Q: The target is a Roadblock/LAMTOR2 domain-containing protein from Sorangium: MKPQQAPTDVPRDAVGRCLEEAAQGSGVRAVALAGEQGTLLGGAGGEEDLALLAALGAGCADRIAGYAELDELVDVVSGGDDFYATRLTVCDRTFYLASIGARIPRQHKVAAELGKILAPVLSA

The starting antibody Fv, with VH and VL each numbered sequentially, is: VH: QVQLVQSGAEVKKPGASVKVSCKASGYTYPHQFINWMRQAPGQGLEWMGWIWLAIGYTYYADKFQGRVTFTLDTSISTAYMELSRLRSDDTAVYYCARASDDPDVPYAFGIWGQGTLVTVSS VL: DVVMTQSPLSLPVTLGQPASISCRSSQSLLNKYGNNNLHWYLQKPGQSPQLLIYEASNRFSGVPDRFSGSGSGTDFTLKISRVEAEDVGVYYCMQNLRGRATFGQGTKLEIK

In silico complex, binder last:
């Protein structure tokens, strides 16, 4: 079990807007940011289950889990579309970025913008 | 290492519900799944579904959809299986199981609870 | 629905002789990573099942090397090179492709 928990006062709307803007024109159908334990911190997308997408980002990005059950969950959230997960470092903390349809472009720039949004709640 | 300890045997009447607990001892990764199986007397193993410990997401085998509910109490590292509208053919030993903590063996059930006998009789 | 069929259902064996158990699935058990989602368990009398072989051919920790698994796709075999008294019990194959598990009927191994 990792010792760091996601911040409790995360400005979800600001995170969601950041991710929505990053996804513009990229083929991304849904995107979610997850804390270290898989908690949804913000996301954008149509009718996708963003909480499940966030948890899958945490479960899949570091290859921590290869459980057969994860294949079913990926299919549930993606509807058979492509699923992507990657680890991000923001303000020296671990986060996970998950998306459906396409990978979020320019992820180092996205991490920097997320840092501006999250720094006030991470400094507490 | 990790052990799964289940609640004790239960005797129920048809139409009632039963709730079996499965408590994890030792270190637990949050990305694990708890699978539930049952075994009627003299019969084989039957899979009932799973719950994802990360967020409590559940998947139920078709046969049990609508009668079984899996829940978690993460504060005490315990998963629960509740089976409702019990029938005599629900008499079985119920098992919880999960993958071992070996990162090379994530697909198979390496850790099993001791089993809980549920007897449904009039 | 994936159907798992074990053969034989009853397997009397003389001590020290080999034993072989077959498991067939109605669908290929190869996942998208090229691994067979097929596992073998032993349930000794009065005990919970215990894992023997995972992903068709890999012995789980602590399992003696007289146990071996083979096969791919739809046809799988568990072999015991020399049966010992402690091997008595019911053997199950299980598939769990996409996390939807199905067990074979079980093979009861007995010493004759």
């Amino acid at each position: 079990m990792k010792p760091q928990q996601a911040p409790t006062d995360v400005p979800r709307d600001a995170v969601g807007r950041c991710l929505e803007e990053a996804a513009q024109g990229s083929g991304v159908r849904a995107v979610a940011l997850a804390g270290e334990q898989g908690t949804l911190l913000g996301g954008a997308g149509g009718e996708e289950d963003l909480a499940l997408l966030a948890a899958l980002g945490a479960g899949c990005a570091d290859r921590i889990a290869g459980y057969a059950e994860l294949d079913e969950l990926v299919d549930v959230v993606s509807g058979g579309d492509d699923f992507y997960a990657t680890r991000l470092t923001v303000c020296d903390r671990t986060f996970y970025l998950a998306s459906i349809g396409a990978r979020i472009p320019r992820q180092h720039k996205v991490a920097a913008e997320l840092g501006k949004i999250l720094a006030p709640v991470l400094s507490a | 290492q990790v052990q799964l300890v289940q609640s004790g045997a239960e005797v129920k009447k048809p139409g009632a519900s039963v709730k079996v607990s499965c408590k994890a001892s030792g270190y637990t990764y949050p990305h694990q799944f708890i699978n539930w199986m049952r075994q009627a007397p003299g019969q084989g193993l039957e899979w009932m579904g799973w719950i994802w410990l990360a967020i409590g997401y559940t998947y139920y085998a078709d046969k049990f959809q609508g009668r079984v509910t899996f829940t978690l109490d993460t504060s005490i590292s315990t998963a629960y299986m509740e089976l409702s509208r019990l029938r005599s053919d629900d008499t079985a030993v119920y098992y919880c199981a999960r993958a071992s903590d070996d990162p090379d063996v994530p697909y198979a059930f390496g850790i099993w609870g001791q089993g809980t006998l549920v007897t449904v009789s009039s | 629905d994936v159907v798992m069929t074990q053969s034989p259902l009853s397997l009397p064996v003389t001590l020290g002789q080999p034993a072989s158990i077959s498991c067939r699935s109605s669908q290929s058990l190869l996942n998208k990573y090229g691994n067979n989602n097929l596992h073998w368990y032993l349930q000794k009398p009065g005990q919970s099942p215990q894992l023997l072989i995972y992903e068709a051919s890999n012995r789980f920790s602590g399992v003696p090397d007289r146990f071996s698994g083979s096969g791919s796709g739809t046809d799988f075999t568990l072999k015991i090179s020399r049966v010992e008294a402690e091997d008595v019990g019911v053997y199950y194959c299980m598939q769990n492709l996409r996390g939807r598990a199905t067990f074979g009927q079980g093979t009861k191994l007995e010493i004759k």

A: All structures and outcomes here are computed predictions, with no binding measurements behind them.

Q: What does G99E do in VL CDR-L3?

A: It is predicted to be severely damaging. VL Gly99 lies close enough to target Ala68 for their backbones to hydrogen bond. The glutamate variant cannot be placed reliably, so its contacts are unknown. A side chain here probably crowds that close approach, and this one also brings negative charge toward an acidic helix.

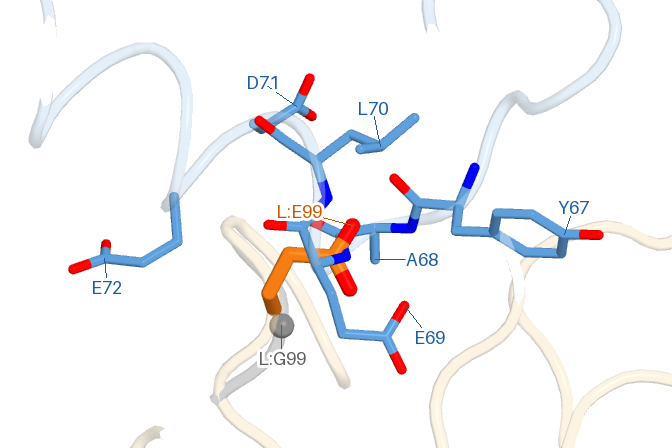
VL G99E overlaid on the earlier pose near target Ala68, Glu69 and Glu72, with the old side chain gray, the new one orange and target residues blue. Here and below, any dashes link polar atoms that lie close in one sampled model; the discussion ignores those that don't recur across predictions.

Q: What about Q32I in VH CDR-H1?

A: Predicted affinity is about the same, so the mutation is not kept. VH Gln32 both hydrogen bonds to target Tyr67 and rests against it. Isoleucine preserves only the packing, which suggests that the bond adds little or that nonpolar contact makes up for it.

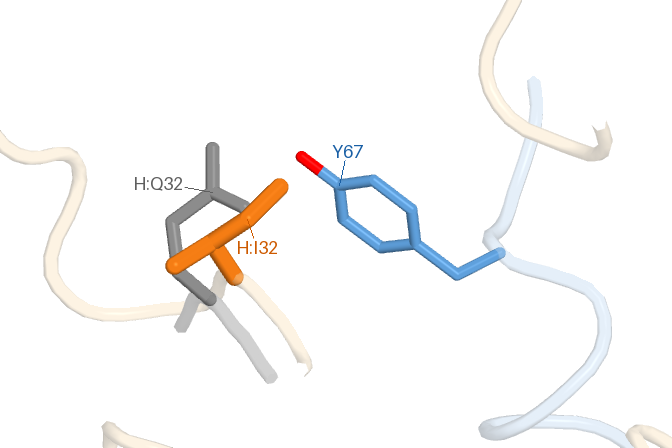
VH Q32I beside target Tyr67.

Q: And next door, VH H31N?

A: Predicted affinity decreases, and histidine stays. VH His31 lies against target Ala58 and Gly59, while the asparagine variant has no dependable pose. Such small target residues leave a stretch of helix surface open, which a ring may cover better than a short polar amide.

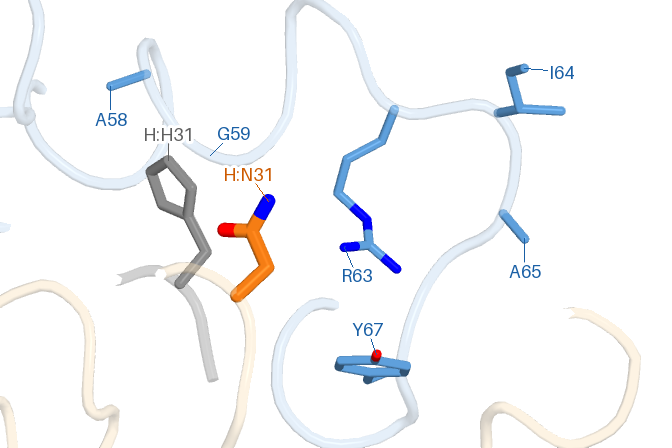
VH H31N with target Ala58, Gly59 and Tyr67.

Q: How does VH F33Q fare, in the same loop?

A: Predicted affinity decreases sharply. VH Phe33 sits among target Tyr67, Glu69, Leu70 and Leu73, in the middle of the site. No trustworthy arrangement emerges with glutamine, but a flexible polar chain is plausibly a poor substitute for a flat ring against tyrosine and leucine.

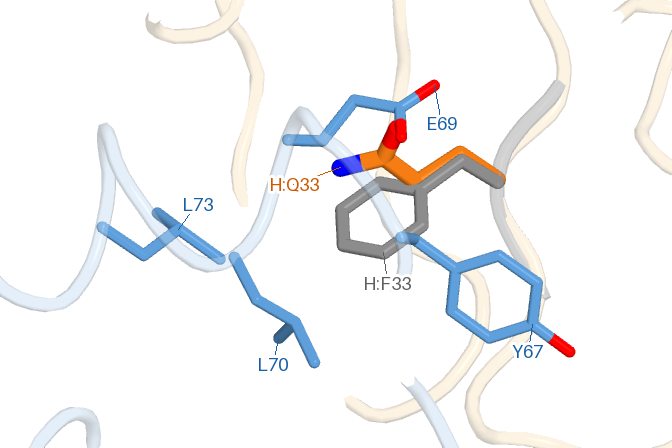
VH F33Q overlaid on the earlier pose among target Tyr67, Glu69, Leu70 and Leu73.

Q: What happens with Y59F in VH CDR-H2?

A: It is predicted to be tolerated, with no gain to carry forward. VH Tyr59 leans on target Glu72, and phenylalanine does likewise. The ring seems to supply the contact, leaving the hydroxyl dispensable.

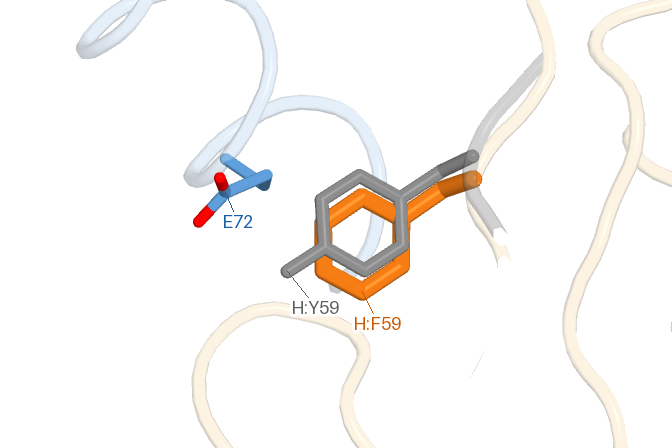
VH Y59F next to target Glu72.

Q: Back in CDR-H1, what does VH F33N do?

A: This mutation is predicted to be highly damaging. It removes the ring that meets target Tyr67, Glu69, Leu70 and Leu73, and leaves the binding pose uncertain. Asparagine is polar like glutamine and shorter still, so it probably fills this largely nonpolar space poorly too.

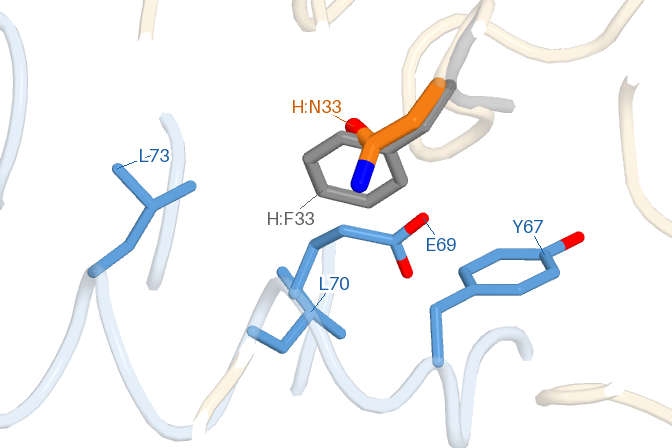
VH F33N superimposed on the earlier pose, with target Tyr67, Glu69, Leu70 and Leu73.

Q: And Y57G in VH CDR-H2?

A: There is a large decrease in predicted affinity. VH Tyr57 spans target Leu52 and Leu73, and where the glycine variant would sit is unclear. Removing the side chain likely uncovers those leucines, and glycine may also loosen the loop.

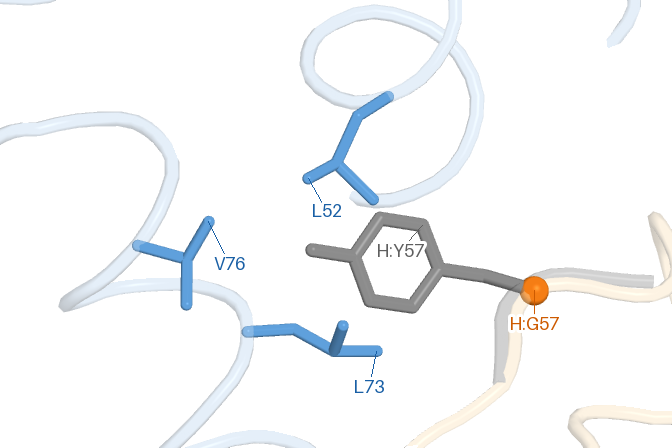
VH Y57G laid onto the earlier pose near target Leu52, Leu73 and Val76.

Q: What does nearby VH I55T change?

A: Predicted affinity holds steady, and isoleucine stays. VH Ile55 packs against target Leu52 and Ala55, whereas the smaller, more polar threonine only grazes Ala55. This part of the hydrophobic contact appears to matter less than the part made by VH Tyr57.

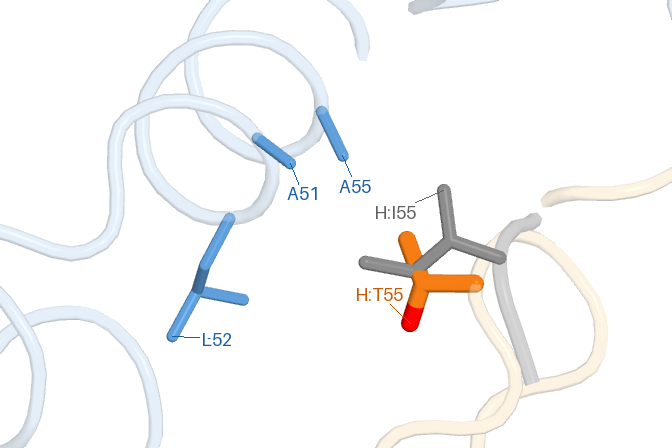
VH I55T with target Ala51, Leu52 and Ala55.

Q: How about P30A in VH CDR-H1?

A: It is predicted to be tolerated without improving anything, so the starting sequence is still the best design so far. Proline and alanine both just brush target Gln37. Neighboring VH His31 loses its contact with target Gly59, at no evident cost. Proline's rigidity does not seem essential here.

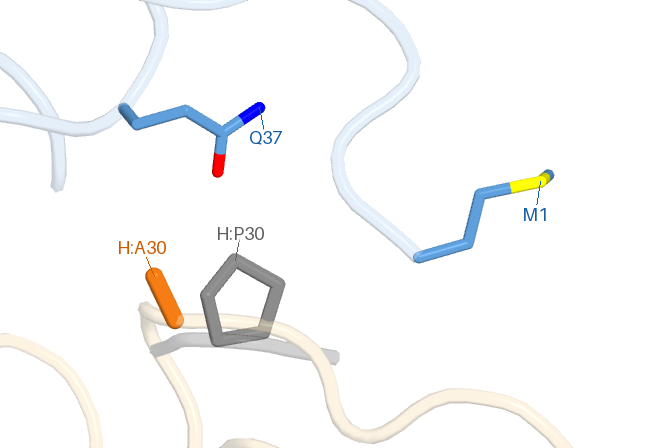
VH P30A with target Met1 and Gln37.

Q: What does Y107N do in VH CDR-H3?

A: It is predicted to be advantageous, and this variant becomes the best design so far. VH Tyr107 lies against target Gly66 and Tyr67 and hydrogen bonds to the Gly66 backbone. Asparagine keeps a bond to that backbone, adds one to the backbone of target Ala68, and packs against Tyr67 and Ala68.

A short amide can both donate and accept hydrogen bonds, which may suit the exposed backbone where this target loop enters a helix. The gain comes despite lost packing between VH His31 and target Gly59, VH Ala99 and target Tyr67, and VL Arg98 and target Asp75.

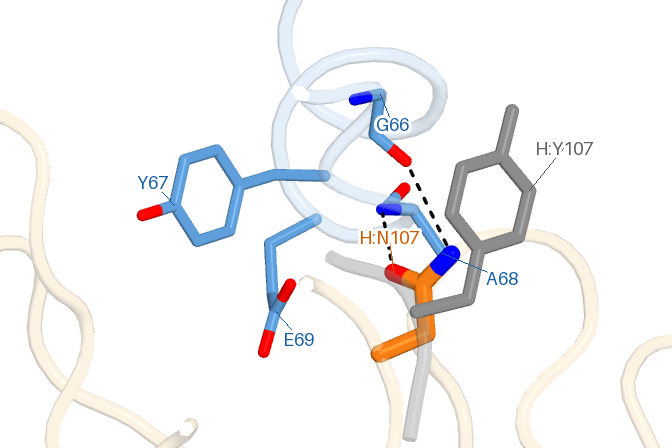
VH Y107N beside target Gly66, Tyr67, Ala68 and Glu69.

Q: With Y107N in place, what is the effect of VH F33H?

A: Predicted affinity is essentially unchanged, and phenylalanine is retained. Histidine still meets target Glu69 and Leu70 but gives up Tyr67 and Leu73. Around it, VH Pro30 gains contact with target Ala58, and VH His31 touches target Gly59 and hydrogen bonds to Tyr67. VH Gln32 and Asn35 lose their respective hydrogen bonds to target Tyr67 and Glu69, and VH Asn107 stops packing against target Ala68.

Histidine is polar, yet it is tolerated where the amides are not. That points to a flat aromatic shape as the main requirement at VH position 33.

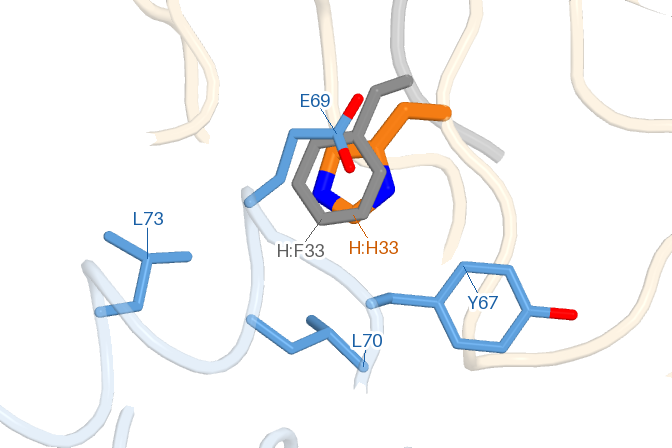
VH F33H among target Tyr67, Glu69, Leu70 and Leu73.

Q: And W52F in VH CDR-H2?

A: The swap is predicted to be neutral and is not adopted. VH Trp52 covers target Leu52, Ala55, Leu56, Leu70 and Leu73, and phenylalanine reaches all but Leu56. Meanwhile VH His31 regains target Gly59, and VH Asn107 loses its packing against target Ala68. A smaller aromatic ring apparently covers enough of this hydrophobic patch.

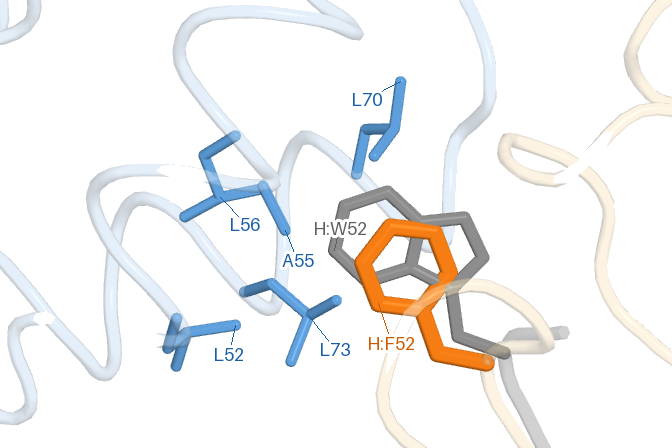
VH W52F with target Leu52, Ala55, Leu56, Leu70 and Leu73.

Q: What about VH F33E?

A: It is predicted to be strongly damaging. The ring against target Tyr67, Glu69, Leu70 and Leu73 is gone, and the modelled complex is too uncertain to show what replaces it. Like the amides, glutamate lacks an aromatic face, and it would probably also bury a negative charge beside target Glu69.

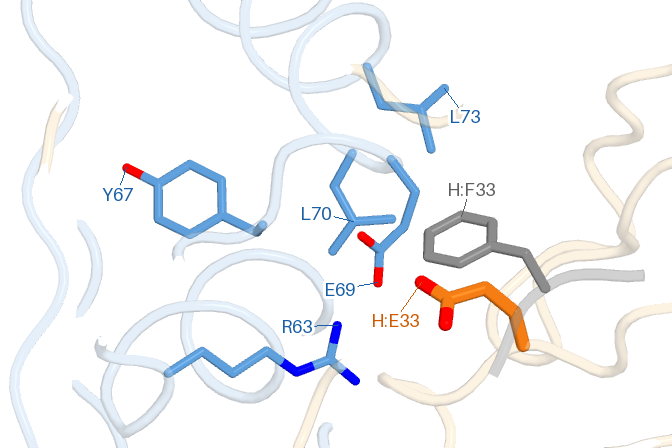
VH F33E with target Arg63, Tyr67, Glu69, Leu70 and Leu73.

Q: How does N37W in VL CDR-L1 turn out?

A: Predicted affinity decreases steeply. VL Asn37 makes only glancing contact with target Ala68, and the tryptophan variant has no reliable placement, so the contacts alone do not explain the loss. One possibility is that there is no room for so bulky a ring.

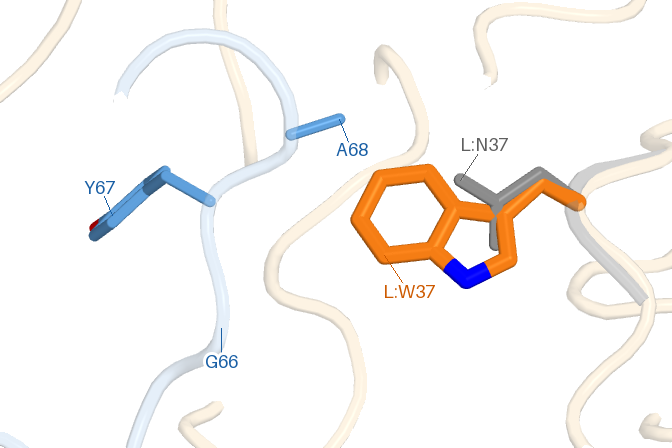
VL N37W overlaid on the earlier pose near target Gly66, Tyr67 and Ala68.

Q: What does VH H31F do?

A: Predicted affinity increases, and H31F joins Y107N in the best design so far. Just before this mutation, VH His31 only skims target Tyr67. Phenylalanine settles against target Gln37, Gly38, Ala58 and Gly59, bridging a loop and a helix. The glycines and alanine plausibly let a nonpolar ring lie close to the backbone, and phenylalanine is easier to pull out of water than histidine.

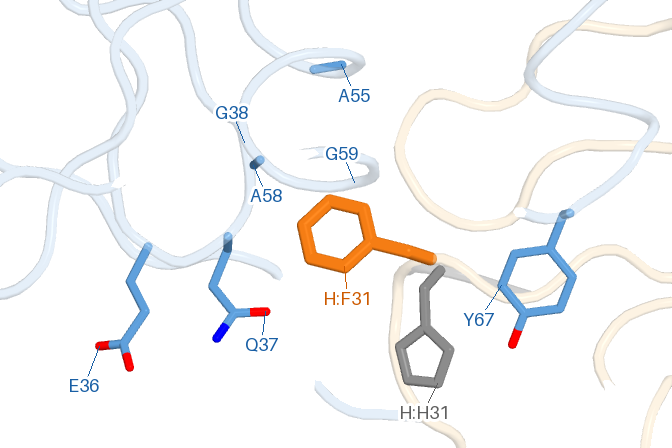
VH H31F with target Gln37, Gly38, Ala58, Gly59 and Tyr67.

Q: And from there, VH F31Q?

A: That is predicted to be damaging, so phenylalanine stays. Glutamine keeps contact with target Gly59 but loses Gln37, Gly38 and Ala58. Together with the earlier asparagine variant, this suggests that the patch prefers a broad nonpolar face to an amide.

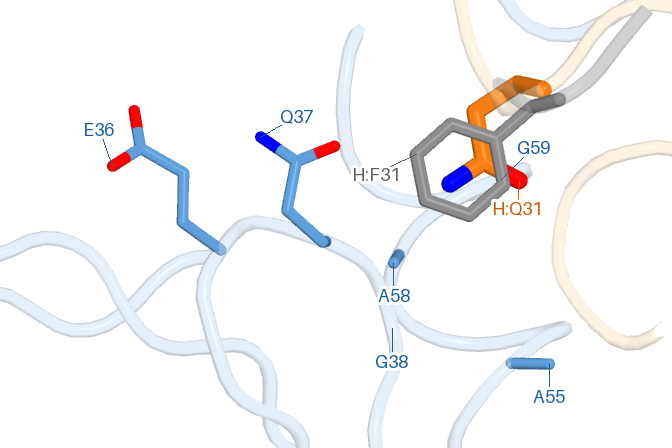
VH F31Q near target Gln37, Gly38, Ala58 and Gly59.

Q: What happens with G99N in VL CDR-L3?

A: Predicted affinity decreases greatly, and glycine is kept. In the best design so far, VL Gly99 only lightly touches target Ala68 and Glu69, and the asparagine variant yields no credible pose. Since a neutral side chain is damaging as well as glutamate, charge cannot be the whole explanation. Tight space, or a backbone shape that favors glycine, would fit both results.

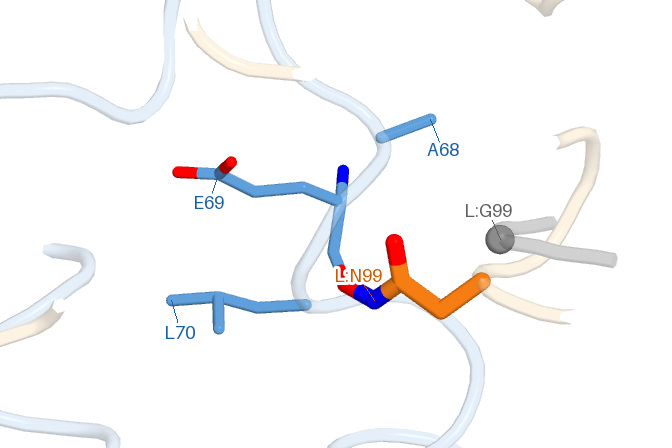
VL G99N beside target Ala68, Glu69 and Leu70.

Q: Which design is best overall?

A: The variant carrying VH H31F/Y107N, which is predicted to be far better than the start, although its modelled interface is only moderately certain. Its sequence is: VH: QVQLVQSGAEVKKPGASVKVSCKASGYTYPFQFINWMRQAPGQGLEWMGWIWLAIGYTYYADKFQGRVTFTLDTSISTAYMELSRLRSDDTAVYYCARASDDPDVPNAFGIWGQGTLVTVSS VL: DVVMTQSPLSLPVTLGQPASISCRSSQSLLNKYGNNNLHWYLQKPGQSPQLLIYEASNRFSGVPDRFSGSGSGTDFTLKISRVEAEDVGVYYCMQNLRGRATFGQGTKLEIK

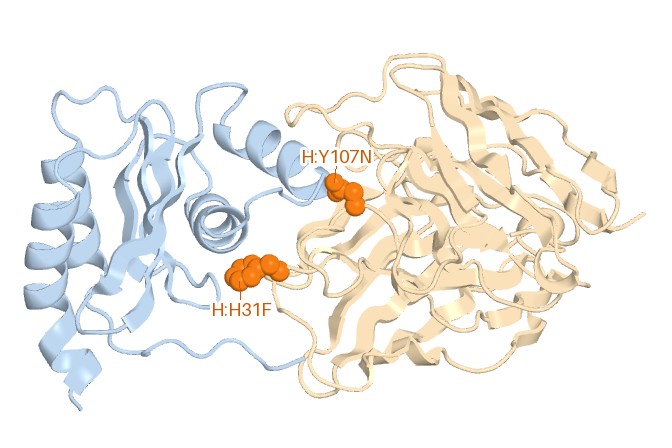
The whole final complex, with the target pale blue, the binder pale orange and the VH H31F/Y107N side chains as orange spheres.

Q: So what does this target want from a binder?

A: The predictions favor aromatic side chains over the target's leucine-rich helical surface. VH Phe33, Trp50, Trp52 and Tyr57 all converge on target Leu73, and between them reach Leu52, Leu56 and Leu70. There is some latitude in the ring, since histidine is tolerated at VH 33 and phenylalanine at VH 52. Beside this core, they favor phenylalanine at VH 31, over target Gly38 and Gly59, and asparagine at VH 107, which in the final model keeps its hydrogen bond to the backbone of target Ala68, though not to Gly66.

The target's acidic residues meet complementary partners in that model. VL Lys32 forms a salt bridge with target Asp71, VL Arg98 with target Glu72 and Asp75, and VL Arg100 with target Glu72, while VH Asn35 hydrogen bonds to target Glu69. No variant changes these binder residues or VH Trp50, so their individual worth is unknown.

VH positions 30, 32, 55 and 59 accept the substitutions tried. The predictions argue against amides or glutamate at VH 33, amides at VH 31, removing the side chain at VH 57, a bulky ring at VL 37, and replacing the glycine at VL 99.